The target is an acyltransferase from Bacteroidota.

Target sequence: MAYSNYSHKPRGILFALRMKAGKWLAGHFPLNIVRVWGLRFCGFKVGRQVYVGQGLFIASMNTEDNCMLIIGDRVAIGPQVMLILSSDANYSQLADIFKPVRGTITLKSDCWIGARAVILPGIIINESAIVGAGAVVTHSVDSKTIVAGVPAKVLKRIG

Starting binder sequence: GEAEEATPEDFRIILRALRAAGSELYRELEEEEGEDAALAAWARTTDPEGREAVFIFIAERLEELDFSDEPELEERARAILRRRRRS

Computed backbone of the complex, before any changes:
Amino acid sequence: MAYSNYSHKPRGILFALRMKAGKWLAGHFPLNIVRVWGLRFCGFKVGRQVYVGQGLFIASMNTEDNCMLIIGDRVAIGPQVMLILSSDANYSQLADIFKPVRGTITLKSDCWIGARAVILPGIIINESAIVGAGAVVTHSVDSKTIVAGVPAKVLKRIG
Amino acid sequence: GEAEEATPEDFRIILRALRAAGSELYRELEEEEGEDAALAAWARTTDPEGREAVFIFIAERLEELDFSDEPELEERARAILRRRRRS
């Protein structure tokens, strides 16, 4: 990212390379175990028995700021899910009005993220929640709750 | 220098090094898919960005492992990584 000042730290280059490599592995390597280890290589917290679908995209800066991804045990992530840890307007005149948005995404144990879902910064998907395919999640999701749509809304509660 | 891509035999040596060092990565690969599947997956990773990502990942994993029981295997694996880095 051309606007990052974090690459000036002595070890920032190594961390940026780890982030880039880890994201590639998580999104493209054909074996799930390596995709999961790709996330760990980025420095993210990932539990056991996690499935990472092909095409996972993590939007974040390759920096040492506090944008983090936390994934619990037995989380299932469908193909082509987008996890947005940070977003800004870059060169747009809107950058003069709106500050960048950053936030940790937490996918708690046993949650199920449908294919092509988009999760916004700072969102917590609680235990055993289900995010429908193609949903855009703009608010955290309660445990044992199914959400879907754009923007995602509660469809029903489980149990 | 000349173009020096890791061969399938090079990758086998690296996998054996990870096994010998007790790598959790290797145990999970073997449990879920097996060594042959890992070799095939690496072979299918022909994209230059992907090859670089695998190289960086493997190099870091090897630096963090203890090879006290297999020094010759460690040296073979590290020689492969040095060759790749210089090419």

All structures and outcomes below are predictions from a structural model, plausible but untested by experiment.

## Step 1: W42F

Q: Should the binder mutation W42F go into affinity maturation?

A: Yes; it is predicted to boost binding over the starting design, our first reference. In binder helix 3, W42 only grazes target F29, whereas F42 rests against it, although binder R44 loses contact with target P30. The smaller ring probably fits more easily. This variant becomes the reference.

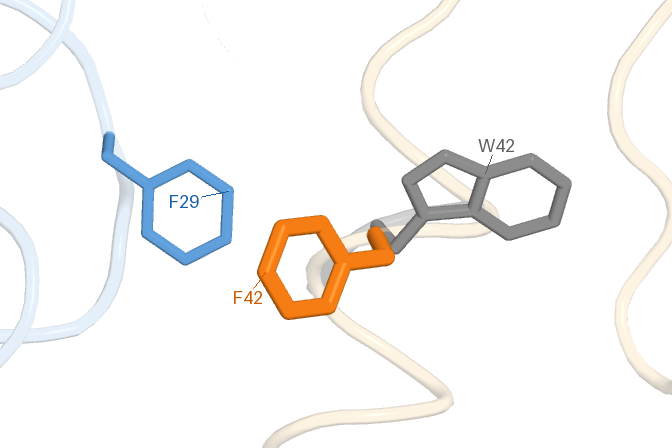
W42F beside target F29, with the old side chain in gray, the new one in orange and the target in blue. The close-ups each come from a single predicted structure, whose polar contacts are dashed; the discussion ignores those that don't recur across predictions.

## Step 2: E33V, T45V, E60G

Q: With E33V, T45V and E60G swapped in, does the binder hold the target any differently?

A: Yes, it is expected to hold on better, and becomes the reference. V33 in helix 2 keeps the contact with target L31, and loop residue V45 reaches target F29 as well as W24. In helix 4, G60 gives up a salt bridge to target R18 and most contact with target F41.

Elsewhere, binder E64 takes over the R18 bridge, binder R44 and R61 meet target P30 and W37 respectively, and binder E28 loses its bridge to target R40. Valines plausibly suit these nonpolar partners, but no single mutation can take the credit.

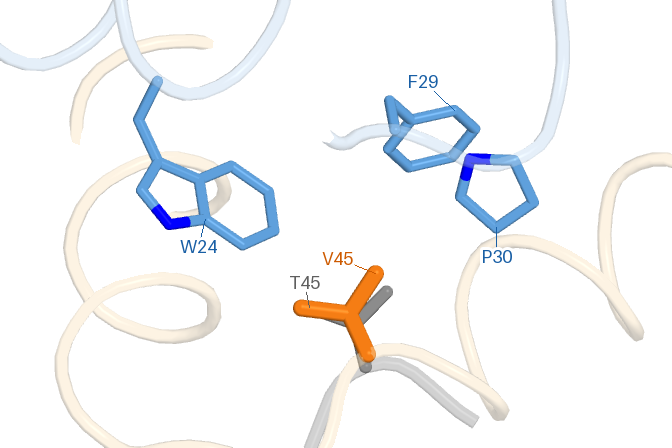
T45V with target W24, F29 and P30.

## Step 3: I56Y

Q: How should I56Y rank against the reference in binding the target?

A: Below it, by prediction, so I56 stays. This helix 4 isoleucine nestles among target L17, A21 and F41, which tyrosine only skims. The long, flat ring seems the wrong shape for this patch.

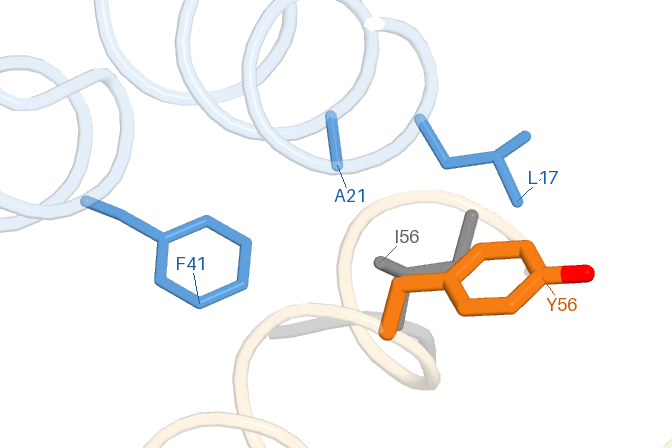
I56Y with target L17, A21 and F41.

## Step 4: A53T, I56L, E64N

Q: Should A53T, I56L and E64N be carried forward together?

A: No; they are predicted to undermine binding severely. In the reference, these helix 4 residues all engage the target: A53 meets A21 and W24, I56 meets L17, A21 and F41, and E64 pairs with R18. The variant cannot be placed reliably, so its contacts are unknown. Crowding at 53, reshaping at 56 or the lost charge could each contribute.

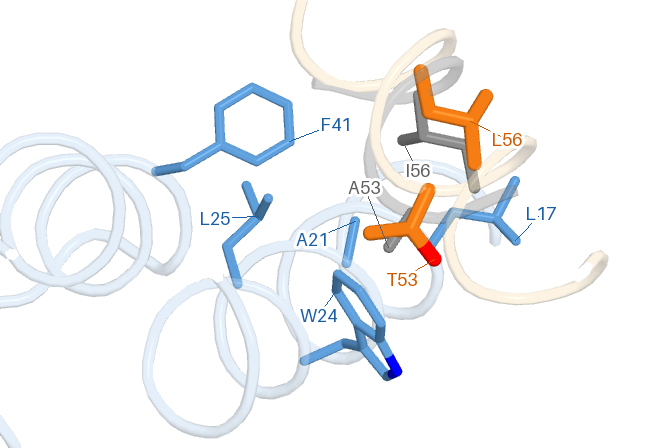
A53T and I56L with target L17, A21, W24, L25 and F41.

## Step 5: L25A, D47N, E64S

Q: Do L25A, D47N and E64S change the binder's grip?

A: Yes, the modelled grip is far weaker, and the reference stands. A25 in helix 2 still touches target W37, but binder E24 and R61 lose that ring, and binder L29 moves to it from target I33. Loop position 47 stays at the fringe of target W24, while S64 drops the salt bridge to target R18. Thinner packing around W37 and the missing bridge are both plausible causes.

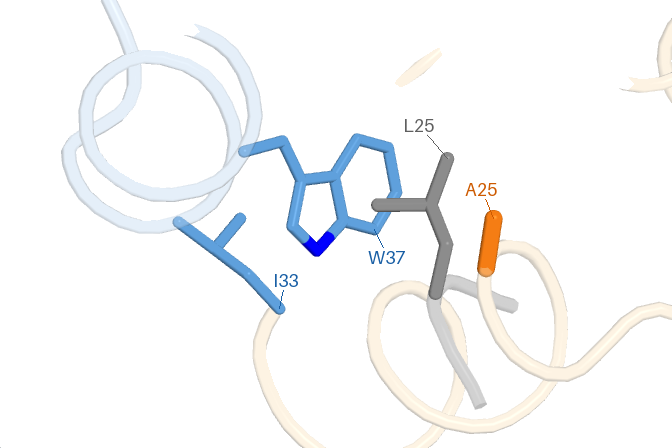
L25A with target I33 and W37.

## Step 6: R61P

Q: Where does R61P rank against the reference?

A: Far below it in predicted binding, so it is dropped. Binder R61 lies against target W37, while the proline variant finds no convincing placement. Proline cannot donate a backbone hydrogen bond and probably disrupts helix 4.

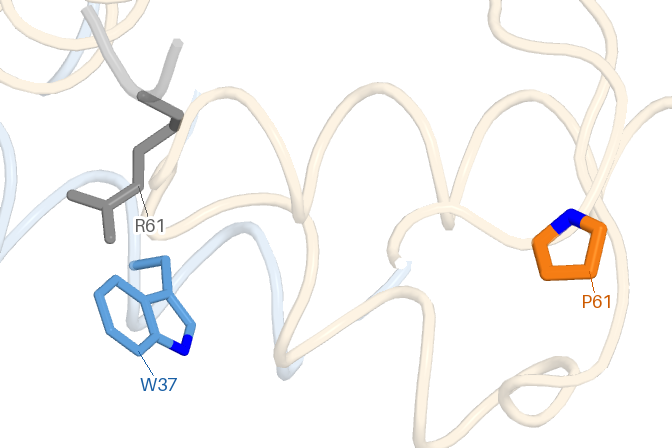
R61P near target W37, with the variant laid onto the earlier design's pose.

## Step 7: F57K

Q: Does F57K belong in affinity maturation?

A: No; it is expected to damage binding badly. F57 in helix 4 sits among target L25, W37 and F41, and the lysine variant yields no dependable complex. Trading an aromatic ring for a charge in such oily surroundings is probably costly.

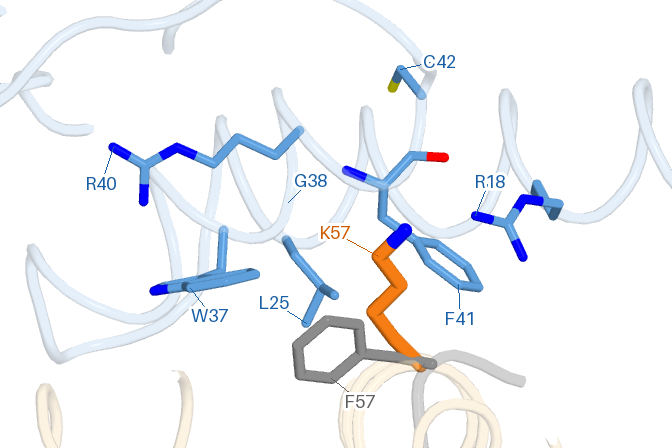
F57K laid onto the earlier design's pose, with target residues including L25, W37 and F41.

## Step 8: R61L

Q: If we swap in R61L, does the binder hold on differently?

A: Yes, it is predicted to hold on better, and becomes the reference. The contacts do not explain this: arginine leans on target W37, whereas leucine hardly reaches it. Unlike proline, leucine suits a helix, so it may help by supporting helix 4.

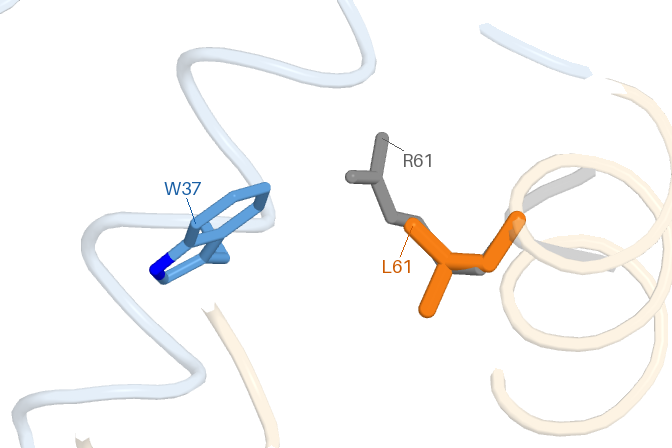
R61L beside target W37.

## Step 9: L25D, E49A, G50Q

Q: How does the L25D, E49A and G50Q variant rank?

A: Far below the reference in computed binding, so it is set aside. D25 still meets target W37, but the binder shifts and its E24 loses that contact. In helix 4, A49 lets go of target W24 while Q50 gains fuller contact with it. A carboxylate against W37 or extra bulk at 50 may be responsible; this step cannot separate the mutations.

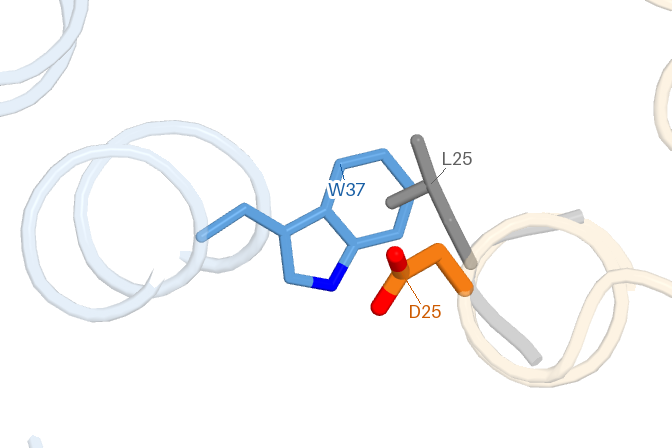
L25D beside target W37, with the old binder laid onto the new pose.

## Step 10: G50V

Q: Should G50V be taken forward?

A: No; it is predicted to weaken binding. G50 in helix 4 only brushes target W24, while valine presses on W24 and H28. Binder F42, V45 and A53 gain target V34, P30 and L25 respectively, but V45 loses W24. Despite the added contacts, a side chain here may crowd W24, as glutamine may have done in step 9.

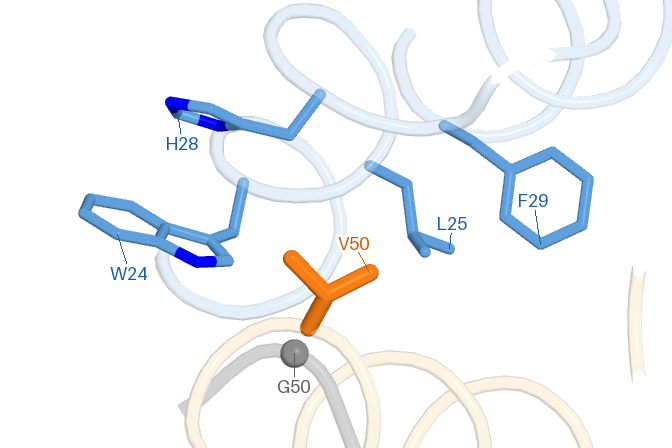
G50V with target W24, L25, H28 and F29.

## Step 11: E28D, F42D, E52D

Q: Does the binder's hold change with E28D, F42D and E52D?

A: Yes, it is expected to lose much of its hold, so none is kept. D28 in helix 2 retains the hydrogen bond to target W37, and adds contact with target I33 and a salt bridge to target R40. D42 nearly parts from target F29, and D52 in helix 4 loses a faint contact with target K20. Lost nonpolar packing at 42 is a likely culprit, though it is not tested alone.

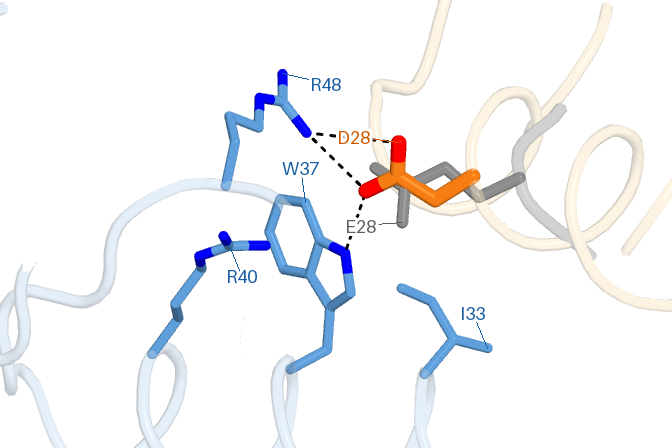
E28D with target I33, W37, R40 and R48.

## Step 12: E24M

Q: How should E24M be ranked for binding?

A: Level with the reference, by prediction, so E24 stays. Both side chains reach from helix 2 to target W37. Methionine also touches target M1, but a chain end is often mobile and may offer little.

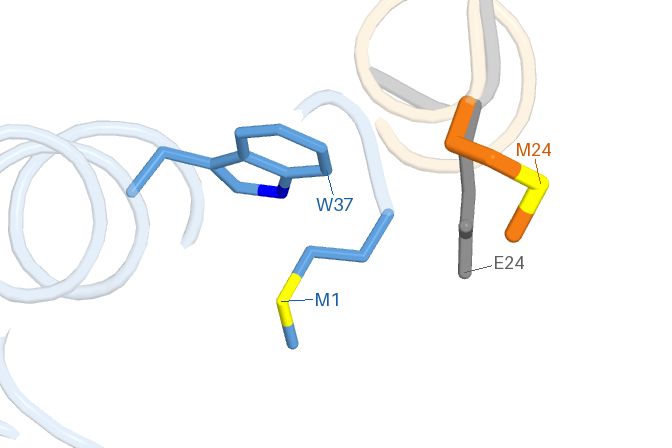
E24M with target M1 and W37, the old binder laid onto the new pose.

## Step 13: V33L

Q: Is V33L worth including in affinity maturation?

A: No; modelled binding falls. Both residues contact target L31 from helix 2, so the contacts leave the drop unexplained. The shorter valine may simply fit better.

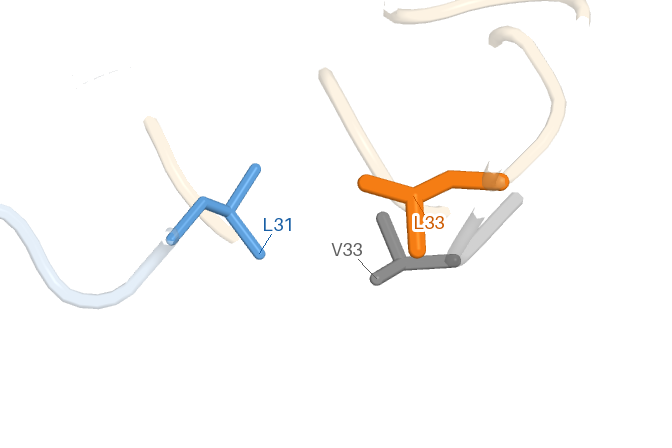
V33L beside target L31.

## Step 14: D47R

Q: With D47R in place, does the binder grip any differently?

A: Not really; the predicted grip is about the same, and D47 stays. This loop aspartate scarcely reaches target W24, and arginine makes no lasting contact. The position is probably too peripheral for its charge to matter.

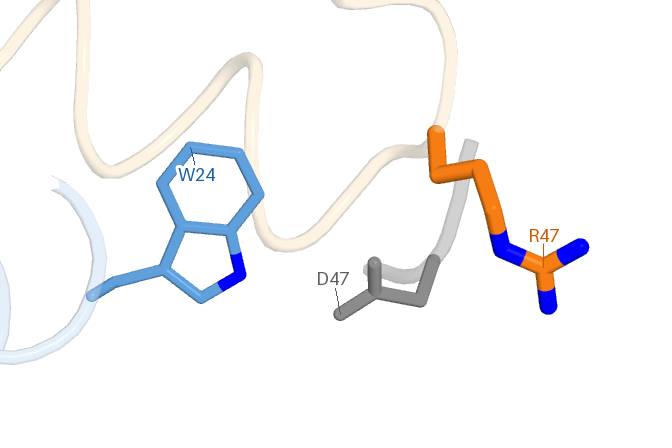
D47R near target W24.

## Step 15: E24K

Q: Where does E24K stand relative to the reference?

A: About level in computed binding, so the reference is unchanged. Lysine keeps the contact with target W37, and binder L61 now meets that ring too. Glutamate, methionine and lysine fare alike, suggesting that charge matters little at binder position 24.

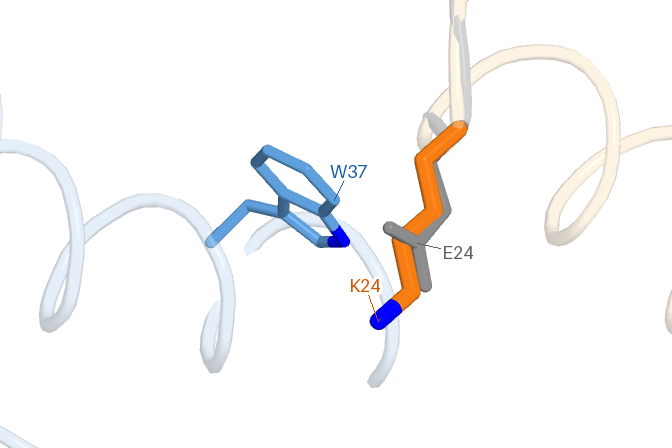
E24K beside target W37.

## Step 16: F42M

Q: Should F42M go into affinity maturation?

A: It is optional; predicted binding is essentially unaffected, and F42 is kept. Methionine lies against target F29 as phenylalanine does, so a moderately sized nonpolar side chain seems sufficient, aromatic or not.

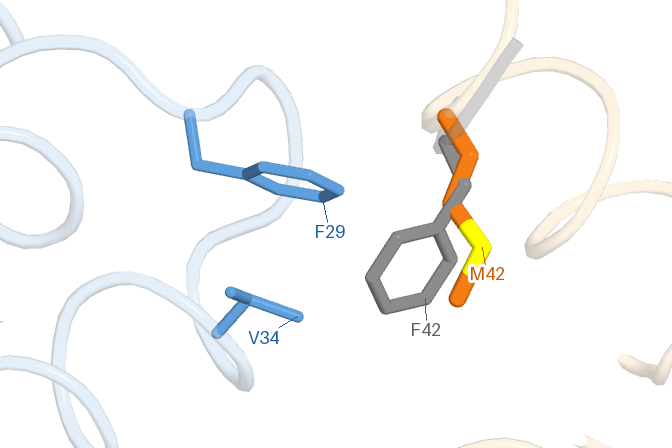
F42M with target F29 and V34.

## Step 17: R44K

Q: Does swapping in R44K alter the binder's hold?

A: Not really; it is expected to hold as before, and R44 stays. From helix 3, lysine settles against target P30, which arginine only grazes in the reference. That contact apparently adds little.

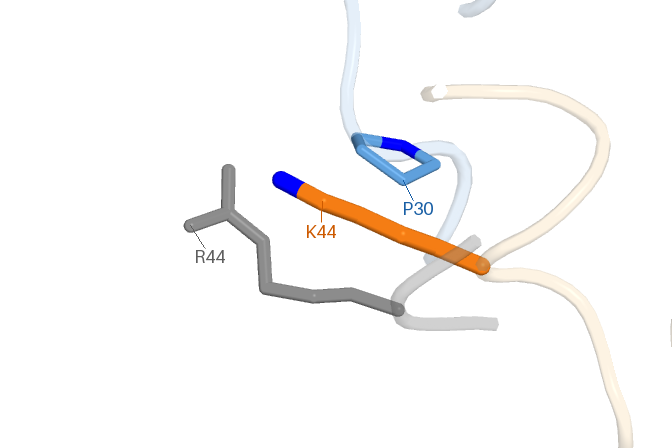
R44K beside target P30.

## What this target wants

The best design is the reference from step 8, carrying E33V, W42F, T45V, E60G and R61L. It is predicted to bind far better than the start, with a confidently modelled interface.

Final binder sequence: GEAEEATPEDFRIILRALRAAGSELYRELEEEVGEDAALAAFARVTDPEGREAVFIFIAGLLEELDFSDEPELEERARAILRRRRRS

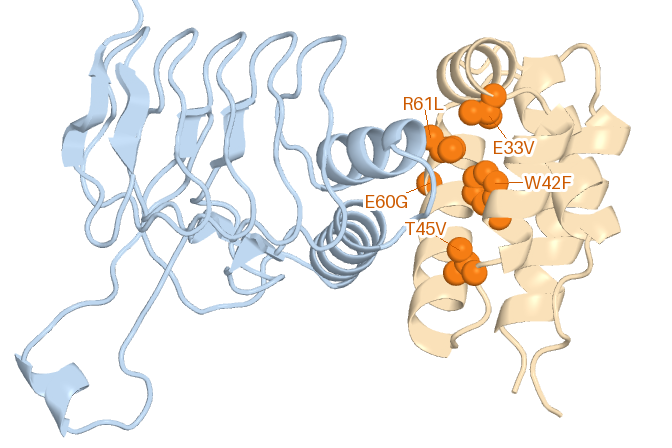
The whole final complex, with the target in pale blue, the binder in pale orange and side chains that differ from the start as orange spheres.

The predictions favor a closely fitted, largely nonpolar binding face. On helix 4, they favor aromatic F57 against target L25, W37 and F41, and branched I56 against target L17, A21 and F41. Small binder residues, G50 and probably A53, seem to leave room for target W24. Leucine is preferred at binder position 61 despite little direct contact.

Target F29 is best served by phenylalanine or methionine at binder position 42, alongside binder A41, V45 and V54. On helix 2, valine is preferred to leucine at 33, facing target L31, while binder L25 and E28 offer target W37 nonpolar contact and a hydrogen bond. Binder positions 24, 44 and 47 tolerate the substitutions tried.

The predictions argue against lysine at 57, proline at 61, tyrosine at 56 and added bulk at 50. Less certainly, because these mutations come in groups, they also argue against aspartate at 25 or 42, shrinking binder L25 and replacing binder E64.